The site considered here, on a PPOX class F420-dependent oxidoreductase from Nocardioides zeae, posed a problem of mixed chemistry. Its strands and loops placed charged arginines and glutamates beside small nonpolar residues and exposed backbone, so a binder had to cover the surface while compensating the polar groups it cut off from water. The binder was a nanobody of 115 residues. Every complex described was modeled, and every binding outcome was a prediction drawn from those models rather than a measurement.

Target sequence: MAPTTPASPPVADEKYVVLTTFTKDGRPKPTPVWIVPFEGAAAVWTVRDSWKVKRVRASGRVQVQGSDVRGKRTHGPTYAGVGRLLDDETSARVAREVVRKYGLFGRLTVLGSRLRRGGAGTVGILLEVERAEG

Starting nanobody: QVQLQESGGGLVQAGGSLRLSCAASGSSASIGIMTWYRQAPGKQREWVATMMRSGRAFYASSVEGRFTLSRDNAKNTVYLQMNSLKPEDTAVYYCNLDRGSKEYWGQGTQVTVSS

This is the structural model for those sequences.
């Protein structure tokens, strides 16, 4: 009796995913990222001054798929939908979920980023996505 | 292949309403993810609203509470009901269908809101 429409998409439970954002002319730009379940959806935490964030700000179009750590091999269904940039307080809550999910490596990554960039140098992206089969 | 046709644009006074339609034609049985964007002269294209395959809808903060998405699956059409229109809503509105490996765009429909 597994549900057919989960509250958070199953891709949020993947250890690693490829997040695809798109250029203005529609070219896909895949990036390996960590992902967490977040508030009935999924979220990623990333460097604010990055092309993926600029693309999401310009267009909310995103795709996400489970992958190996480097994003070279993908598995499972592709999910597609809209990504939205989160405010600083909500982004901090996403960072806490990264620490919770990824343990020591999550803690080191978040701490290292805060030392290099400060707290305002990163941002959460909320992923409202569903399986993108047509 | 799929073609998208927007309709329902026009000139309306501030406070008025319009309903935009985005009709998908072709051999597709499912609509996929349908997104409305808008572009005012001299500005970058802006996300307005997205309807997921499930029927869940998400809105930009500038339009939330005023714009509503709905759809008619029998007609493969998504509607954008735009209420309480403001001059800053003036733009060409485009619909987009994202079906994973393929993306389709309509040609756009002009919405002009006069004060």
């Amino acid at each position: 009796m597994a549900p057919t429409t989960p509250a958070s998409p199953p891709v949020a439970d993947e250890k690693y995913v490829v997040l695809t954002t798109f250029t203005k002319d529609g070219r896909p730009k895949p990036t390996p990222v960590w992902i967490v379940p977040f508030e009935g959806a999924a979220a990623v935490w990333t460097v604010r001054d990055s092309w993926k964030v600029k693309r999401v700000r310009a267009s909310g179009r995103v795709q996400v798929q489970g992958s190996d750590v480097r994003g070279k091999r993908t598995h499972g269904p592709t999910y597609a939908g809209v990504g939205r940039l989160l405010d600083d307080e909500t982004s901090a809550r996403v960072a806490r979920e990264v620490v919770r999910k990824y343990g020591l490596f999550g803690r080191l990554t978040v701490l290292g980023s805060r030392l290099r960039r400060g707290g305002a140098g990163t941002v959460g992206i909320l992923l409202e996505v569903e399986r993108a089969e047509g | 292949q799929v073609q998208l046709q927007e309709s329902g644009g026009g000139l309306v006074q501030a406070g008025g309403s319009l309903r935009l339609s985005c009709a998908a034609s072709g051999s597709s049985a499912s609509i996929g993810i349908m997104t409305w964007y808008r572009q005012a002269p001299g500005k970058q294209r802006e996300w307005v609203a997205t309807m997921m395959r499930s029927g869940r809808a998400f809105y930009a903060s500038s339009v939330e509470g005023r714009f509503t998405l709905s759809r008619d699956n029998a007609k493969n059409t998504v509607y954008l009901q735009m209420n309480s229109l403001k001059p800053e809503d003036t733009a060409v509105y485009y619909c987009n269908l994202d079906r994973g490996s393929k993306e389709y765009w309509g040609q756009g429909t002009q919405v002009t809101v006069s004060s």

Residues were numbered sequentially along each chain, not by an antibody scheme. In the starting model, the binder's CDR1 residue I33 rested on target A80, and framework W47 lay against target V82 and R84. CDR2 met the strand around target E128 to E130, while D98 and E103 of CDR3 formed salt bridges with target R61. Each round altered the parent sequence, meaning the best design so far.

Round 1 made the substitution S30P in CDR1, where the serine had no lasting contact with the target. Against the parent sequence, S30P likely tied on binding, and it was not kept. The proline found no steady partner either, which suggested that the loop could accept a stiffer backbone here without gaining from it.

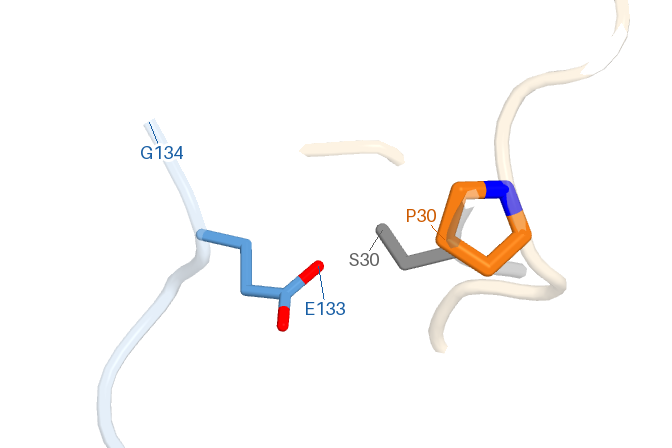
Binder S30P near target E133 and G134, with the old side chain in gray, the new one in orange and target residues in blue. In every panel, a dashed line is a polar contact in that particular model; the description keeps to bonds found in a majority of the models.

Round 2 tried M52A in CDR2, where the methionine lay against target G81, V129 and E130. The substitution was predicted to make the nanobody bind far worse, and the variant could not be placed reliably on the target. Alanine has only a methyl group, so it probably left empty the space that the long, flexible methionine had filled.

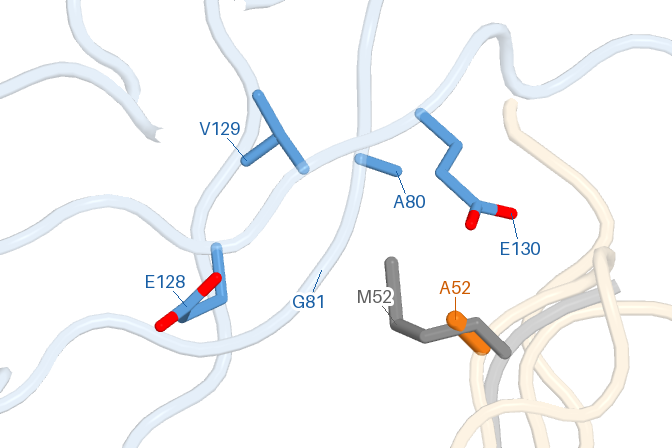
Binder M52A, laid onto the parent's pose, with target A80, G81 and E128 to E130.

Round 3 combined S30L, F58N and G100P. In the parent, S30 had no steady partner, F58 in CDR2 covered target V82 and E128, and G100 in CDR3 grazed target R61 and Q63. With these substitutions, the predicted affinity fell sharply. No dependable complex emerged. Losing the aromatic ring or forcing proline into CDR3 could have been responsible, but the round did not separate them.

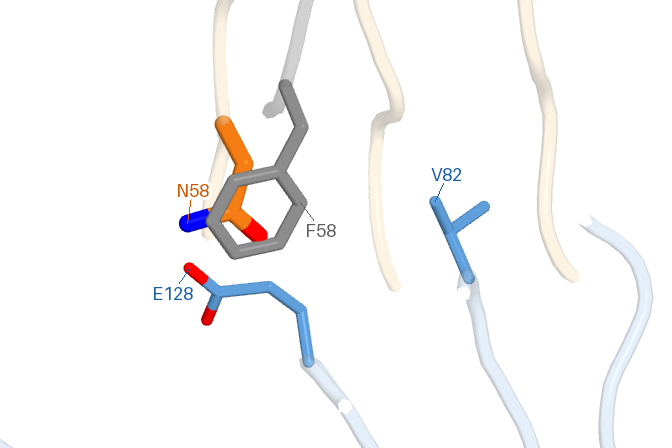
Binder F58N with target V82 and E128.

Round 4 made G100L alone, replacing the glycine that skimmed target R61 and Q63. This substitution strengthened the predicted binding and entered the parent sequence. The backbone of L100 formed hydrogen bonds with target R61 and Q63, and its side chain settled against target A132. Leucine allows fewer backbone conformations than glycine, so it may have held the loop in a shape suited to those bonds while adding nonpolar contact.

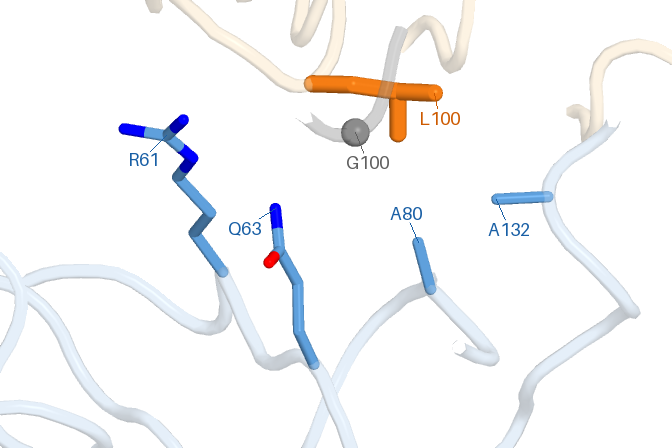
Binder G100L with target R61, Q63, A80 and A132.

Round 5 introduced D98G, at an aspartate that lay against target R61 and paired with its charge. Compared with the parent sequence, D98G likely lost on binding by a wide margin. The model offered no trustworthy placement. Glycine removed the carboxylate and added flexibility, and either change could have loosened the hold of CDR3 on the arginine.

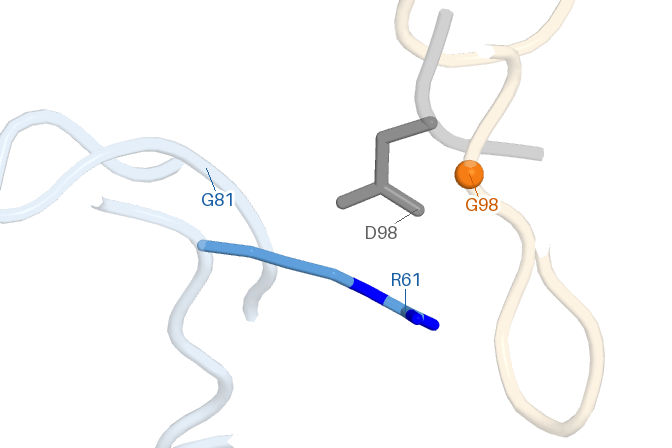
Binder D98G with target R61 and G81.

Round 6 brought together M52K, R53K and E103H. In the current parent, M52 still covered target G81, V129 and E130, R53 only brushed target E130, and E103 leaned on target R61 while hydrogen bonding to target S59. The trio was expected to make the nanobody bind much worse, and its position on the target became uncertain. A charge in the methionine's place and the loss of an acid near the arginine were both plausible causes.

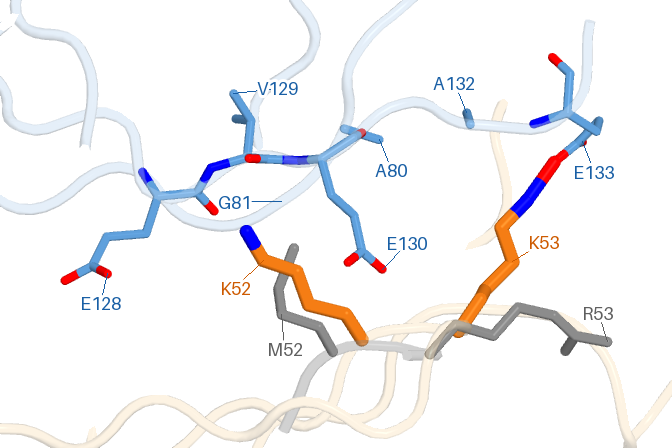
Binder M52K and R53K with target G81, V129, E130 and E133.

Round 7 changed CDR2 through R53D, S54H and R56Y. Beforehand, S54 hydrogen bonded to target E130, both arginines lightly touched that glutamate, and R56 also grazed target P6. With the three substitutions, the computed affinity dropped steeply, and no bound arrangement was convincing. Removing two positive charges and adding a negative one probably suited this acidic patch poorly, although replacing the small serine might have mattered as much.

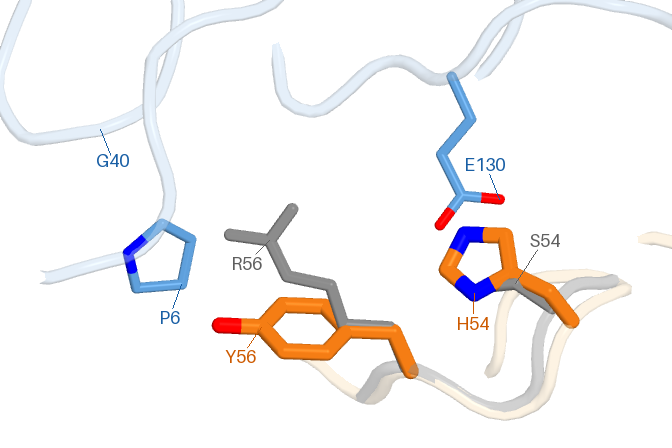
Binder R56Y and S54H, laid onto the parent's pose, with target P6, G40 and E130.

Round 8 tested E103D, shortening the glutamate that lay along target R61 and hydrogen bonded to target S59. The change strengthened binding in the prediction and joined G100L in the parent sequence. D103 stayed against target R61 and formed a salt bridge with it, in place of the bond to the serine. With one methylene fewer, aspartate may have presented the same charge at a better distance and with less freedom to wander.

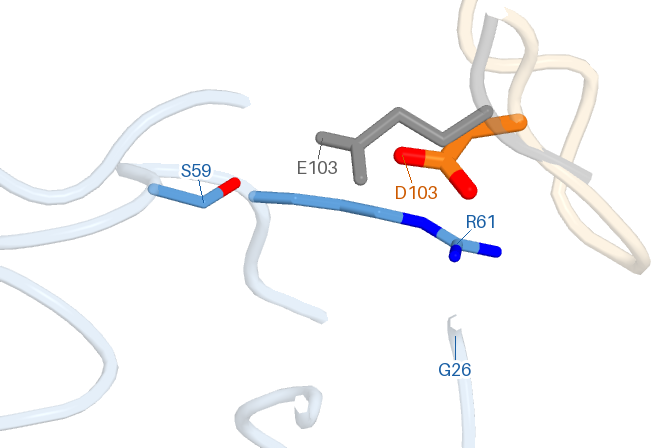
Binder E103D with target G26, S59 and R61.

Round 9 combined F58L, S101D and K102Y. F58 now rested on target E128, while S101 and K102 made only glancing contact with target R61. Against the parent sequence, the set likely tied on binding and was left behind. L58 still met target E128, and D101 and Y102 remained peripheral. Elsewhere, binder S54 gained a backbone hydrogen bond to target E130 and binder R56 a salt bridge to target E128, yet these additions brought no clear advantage.

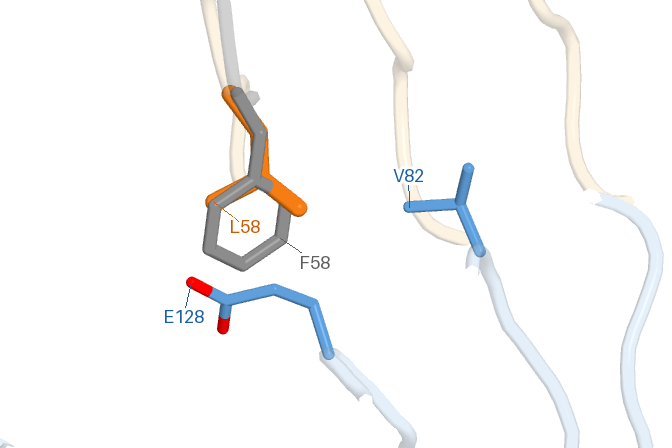
Binder F58L with target V82 and E128.

Round 10 made M52L, D98E and D103E, altering the methionine on target G81, V129 and E130 and both aspartates paired with target R61. Together they were predicted to make the nanobody bind far worse. L52 reached only target E130. Both glutamates kept their salt bridges, and E98 added a hydrogen bond to target Q63, but binder L100 lost both of its backbone bonds. Preserving charge and nonpolar character was apparently not enough when side chain shapes changed.

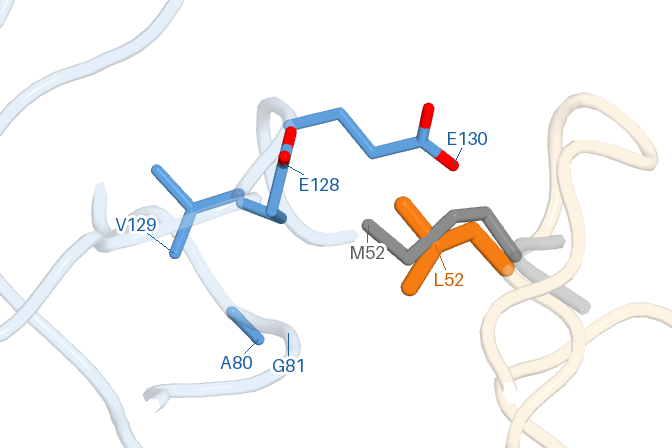
Binder M52L with target A80, G81 and E128 to E130.

Round 11 tried I33N, L100K and S101I. I33 had sat on target A80, L100 had bonded to target R61 and Q63 and lain against target A132, and S101 had skimmed target R61. With this combination, the modeled affinity fell a long way, and the complex was too uncertain to read contacts from. Two nonpolar contact residues had become polar or charged, a reasonable explanation, though no single substitution could be blamed.

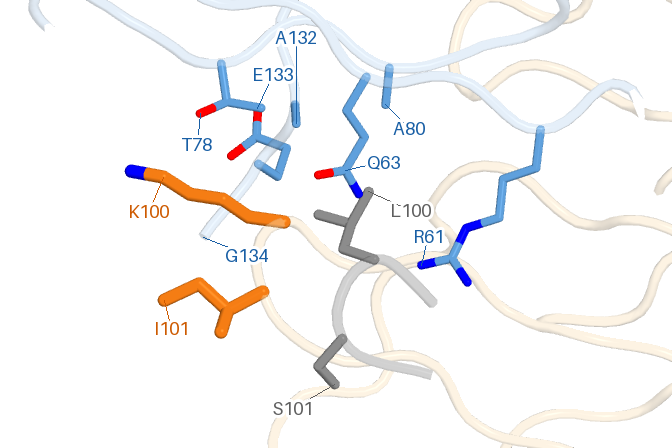
Binder L100K and S101I with target R61, Q63, A80 and A132.

Round 12 introduced R53V, D98N and S101M. In the parent, R53 lay against target E133, D98 paired with target R61, and S101 brushed that same arginine. These substitutions greatly weakened the predicted binding. All three new residues made only faint contact, binder L100 lost its bond to target Q63, and binder D103 no longer lay against target R61. The hydrogen bond from framework Y37 moved from the backbone of target G60 to that of S59. Neutralizing position 98 was a likely contributor, in keeping with D98G.

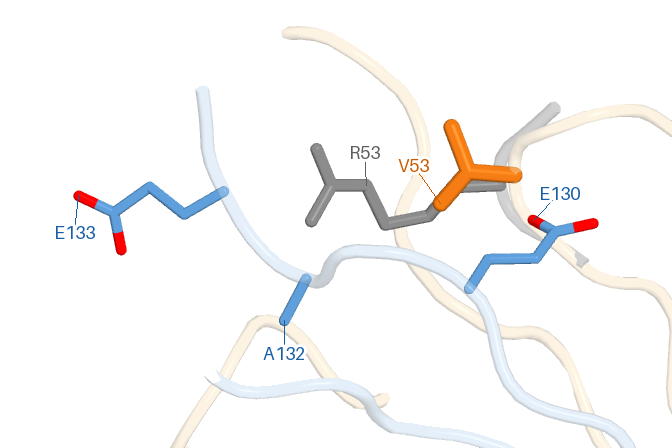
Binder R53V with target E130, A132 and E133.

Round 13 made F58Y, adding a hydroxyl to the ring that rested on target E128. The variant likely tied with the parent sequence on binding and was not adopted. Tyrosine made the same contact, and its hydroxyl seemed to find nothing useful to do.

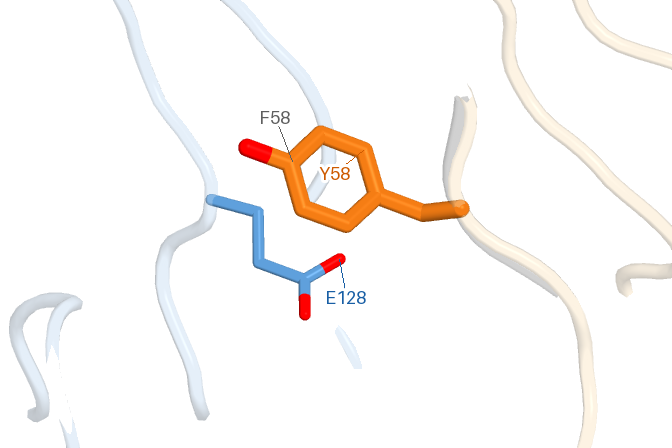
Binder F58Y with target E128.

Round 14 tested M52N at the methionine spanning target G81, V129 and E130. It was computed to make the nanobody bind much worse, with no reliable placement on the target. Asparagine is shorter and more polar than methionine. Taken with M52A, the result suggested that this position needed a long nonpolar side chain, even beside a glutamate.

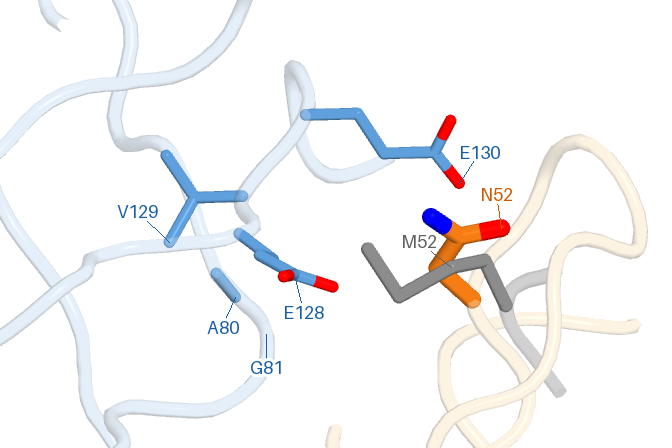
Binder M52N with target A80, G81 and E128 to E130.

Round 15 made D103Q, at an aspartate salt bridged to target R61. With D103Q, the predicted affinity fell sharply. Glutamine still lay against the arginine but offered a neutral hydrogen bond. Binder Y37 lost its bond to target G60 and binder T50 its contact with target V82, while binder S54, R56 and F58 gained contacts. Those gains in CDR2 apparently could not make up for the missing charge pair and the accompanying losses.

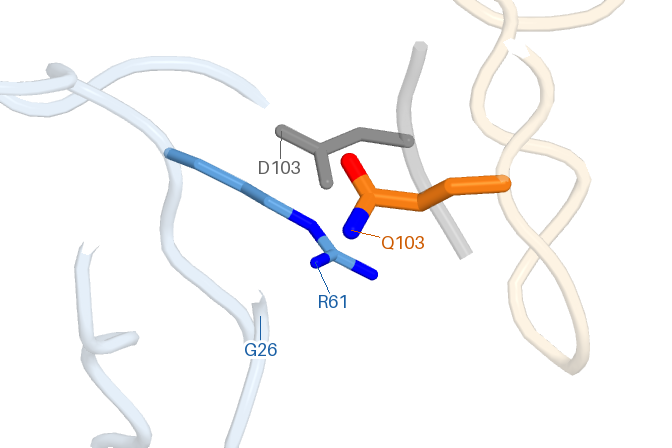
Binder D103Q with target G26 and R61.

Round 16 examined D98E alone, lengthening the other aspartate paired with target R61. Against the parent sequence, D98E likely lost heavily on binding. The salt bridge survived and E98 hydrogen bonded to target Q63, but both backbone bonds of binder L100 disappeared, as in round 10, and binder Y37 shifted from target G60 to S59. The extra methylene probably displaced the loop, buying one side chain bond at the cost of a close backbone fit.

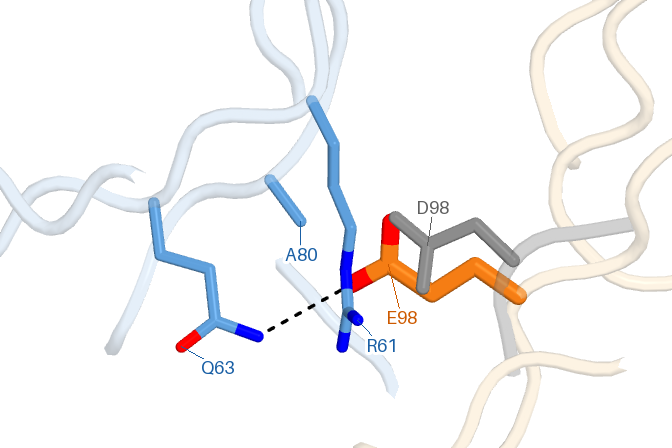
Binder D98E with target R61, Q63 and A80.

Round 17 combined G32N, F58H and K102S. G32 in CDR1 had no steady partner, F58 lay on target E128, and K102 grazed target R61. The set strengthened the predicted binding, and all three substitutions passed into the parent sequence. Each new residue behaved much like its predecessor, and the only added contact was binder R56 settling on target P6, so the contacts did not explain the gain well. Removing a lysine near the target's arginine might have eased repulsion, but round 9 had also removed it without a net benefit.

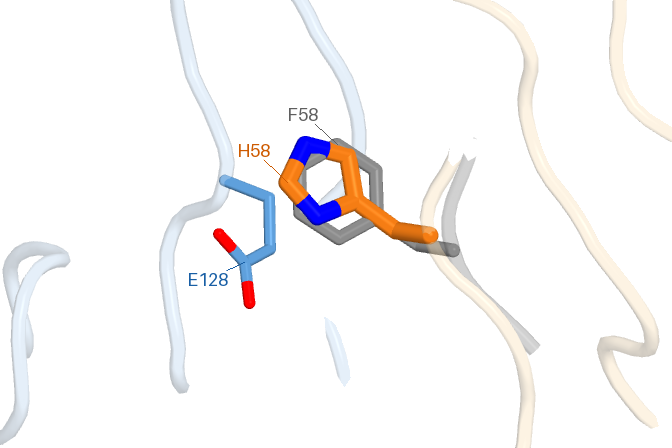
Binder F58H with target E128.

Round 18 tried D103N, exchanging the aspartate paired with target R61 for an amide of nearly the same size. The substitution was predicted to make the nanobody bind worse. N103 stayed against the arginine without a salt bridge. Framework R45 lost its hydrogen bond to the backbone of target A58, binder Y37 again moved from target G60 to S59, and binder R56 lost its packing against target P6. Since both amides tried here fared worse than aspartate, the negative charge itself probably mattered.

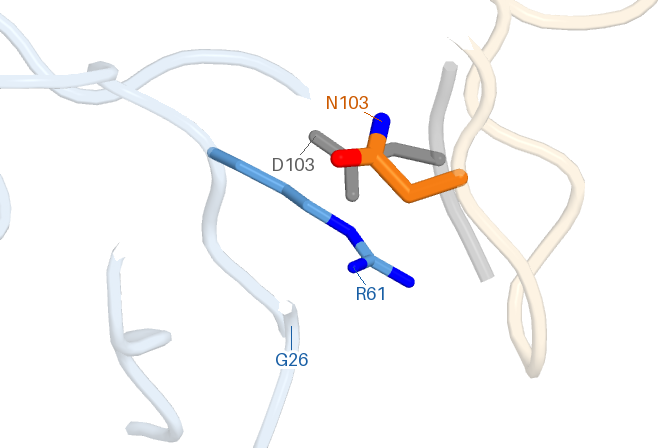
Binder D103N with target G26 and R61.

The best design overall came from round 17 and carried G32N, F58H, G100L, K102S and E103D. It was predicted to bind far better than the starting nanobody, and its interface was modeled with confidence.

Final nanobody: QVQLQESGGGLVQAGGSLRLSCAASGSSASINIMTWYRQAPGKQREWVATMMRSGRAHYASSVEGRFTLSRDNAKNTVYLQMNSLKPEDTAVYYCNLDRLSSDYWGQGTQVTVSS

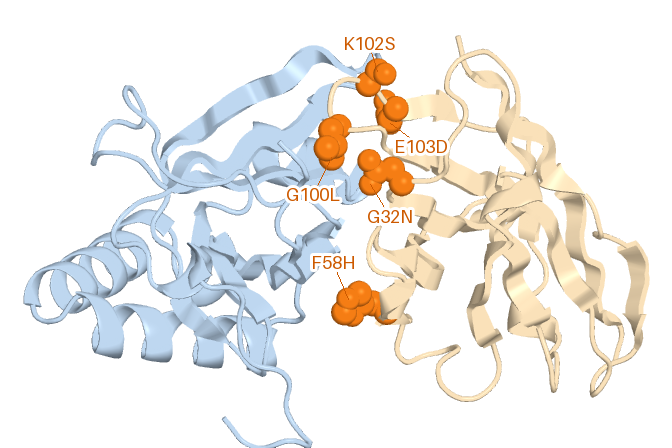
The final complex, with the target in pale blue, the binder in pale orange and the side chains that differ from the start as orange spheres.

The predictions favored a binder that held target R61 with two short acidic side chains, D98 and D103. Between them, leucine at position 100 covered target A132 and presented its backbone to target R61 and Q63. In CDR2 they favored the long, nonpolar M52 across target G81, V129 and E130. Supporting contacts, never tested singly, included binder I33 on target A80, binder W47 and T50 on target V82, hydrogen bonds from binder Y37 and R45 to the target's backbone, and binder R53 and S54 meeting target E133 and E130. Position 58 was more permissive, since phenylalanine, tyrosine, leucine and histidine all lay against target E128, the last two tried only alongside other substitutions.

The predictions argued against shrinking position 52 or making it polar, against neutralizing either aspartate, and against lengthening either to glutamate. They also gave little reward for extra contacts as such, especially when these came at the expense of the charge pairs and backbone bonds around target R61.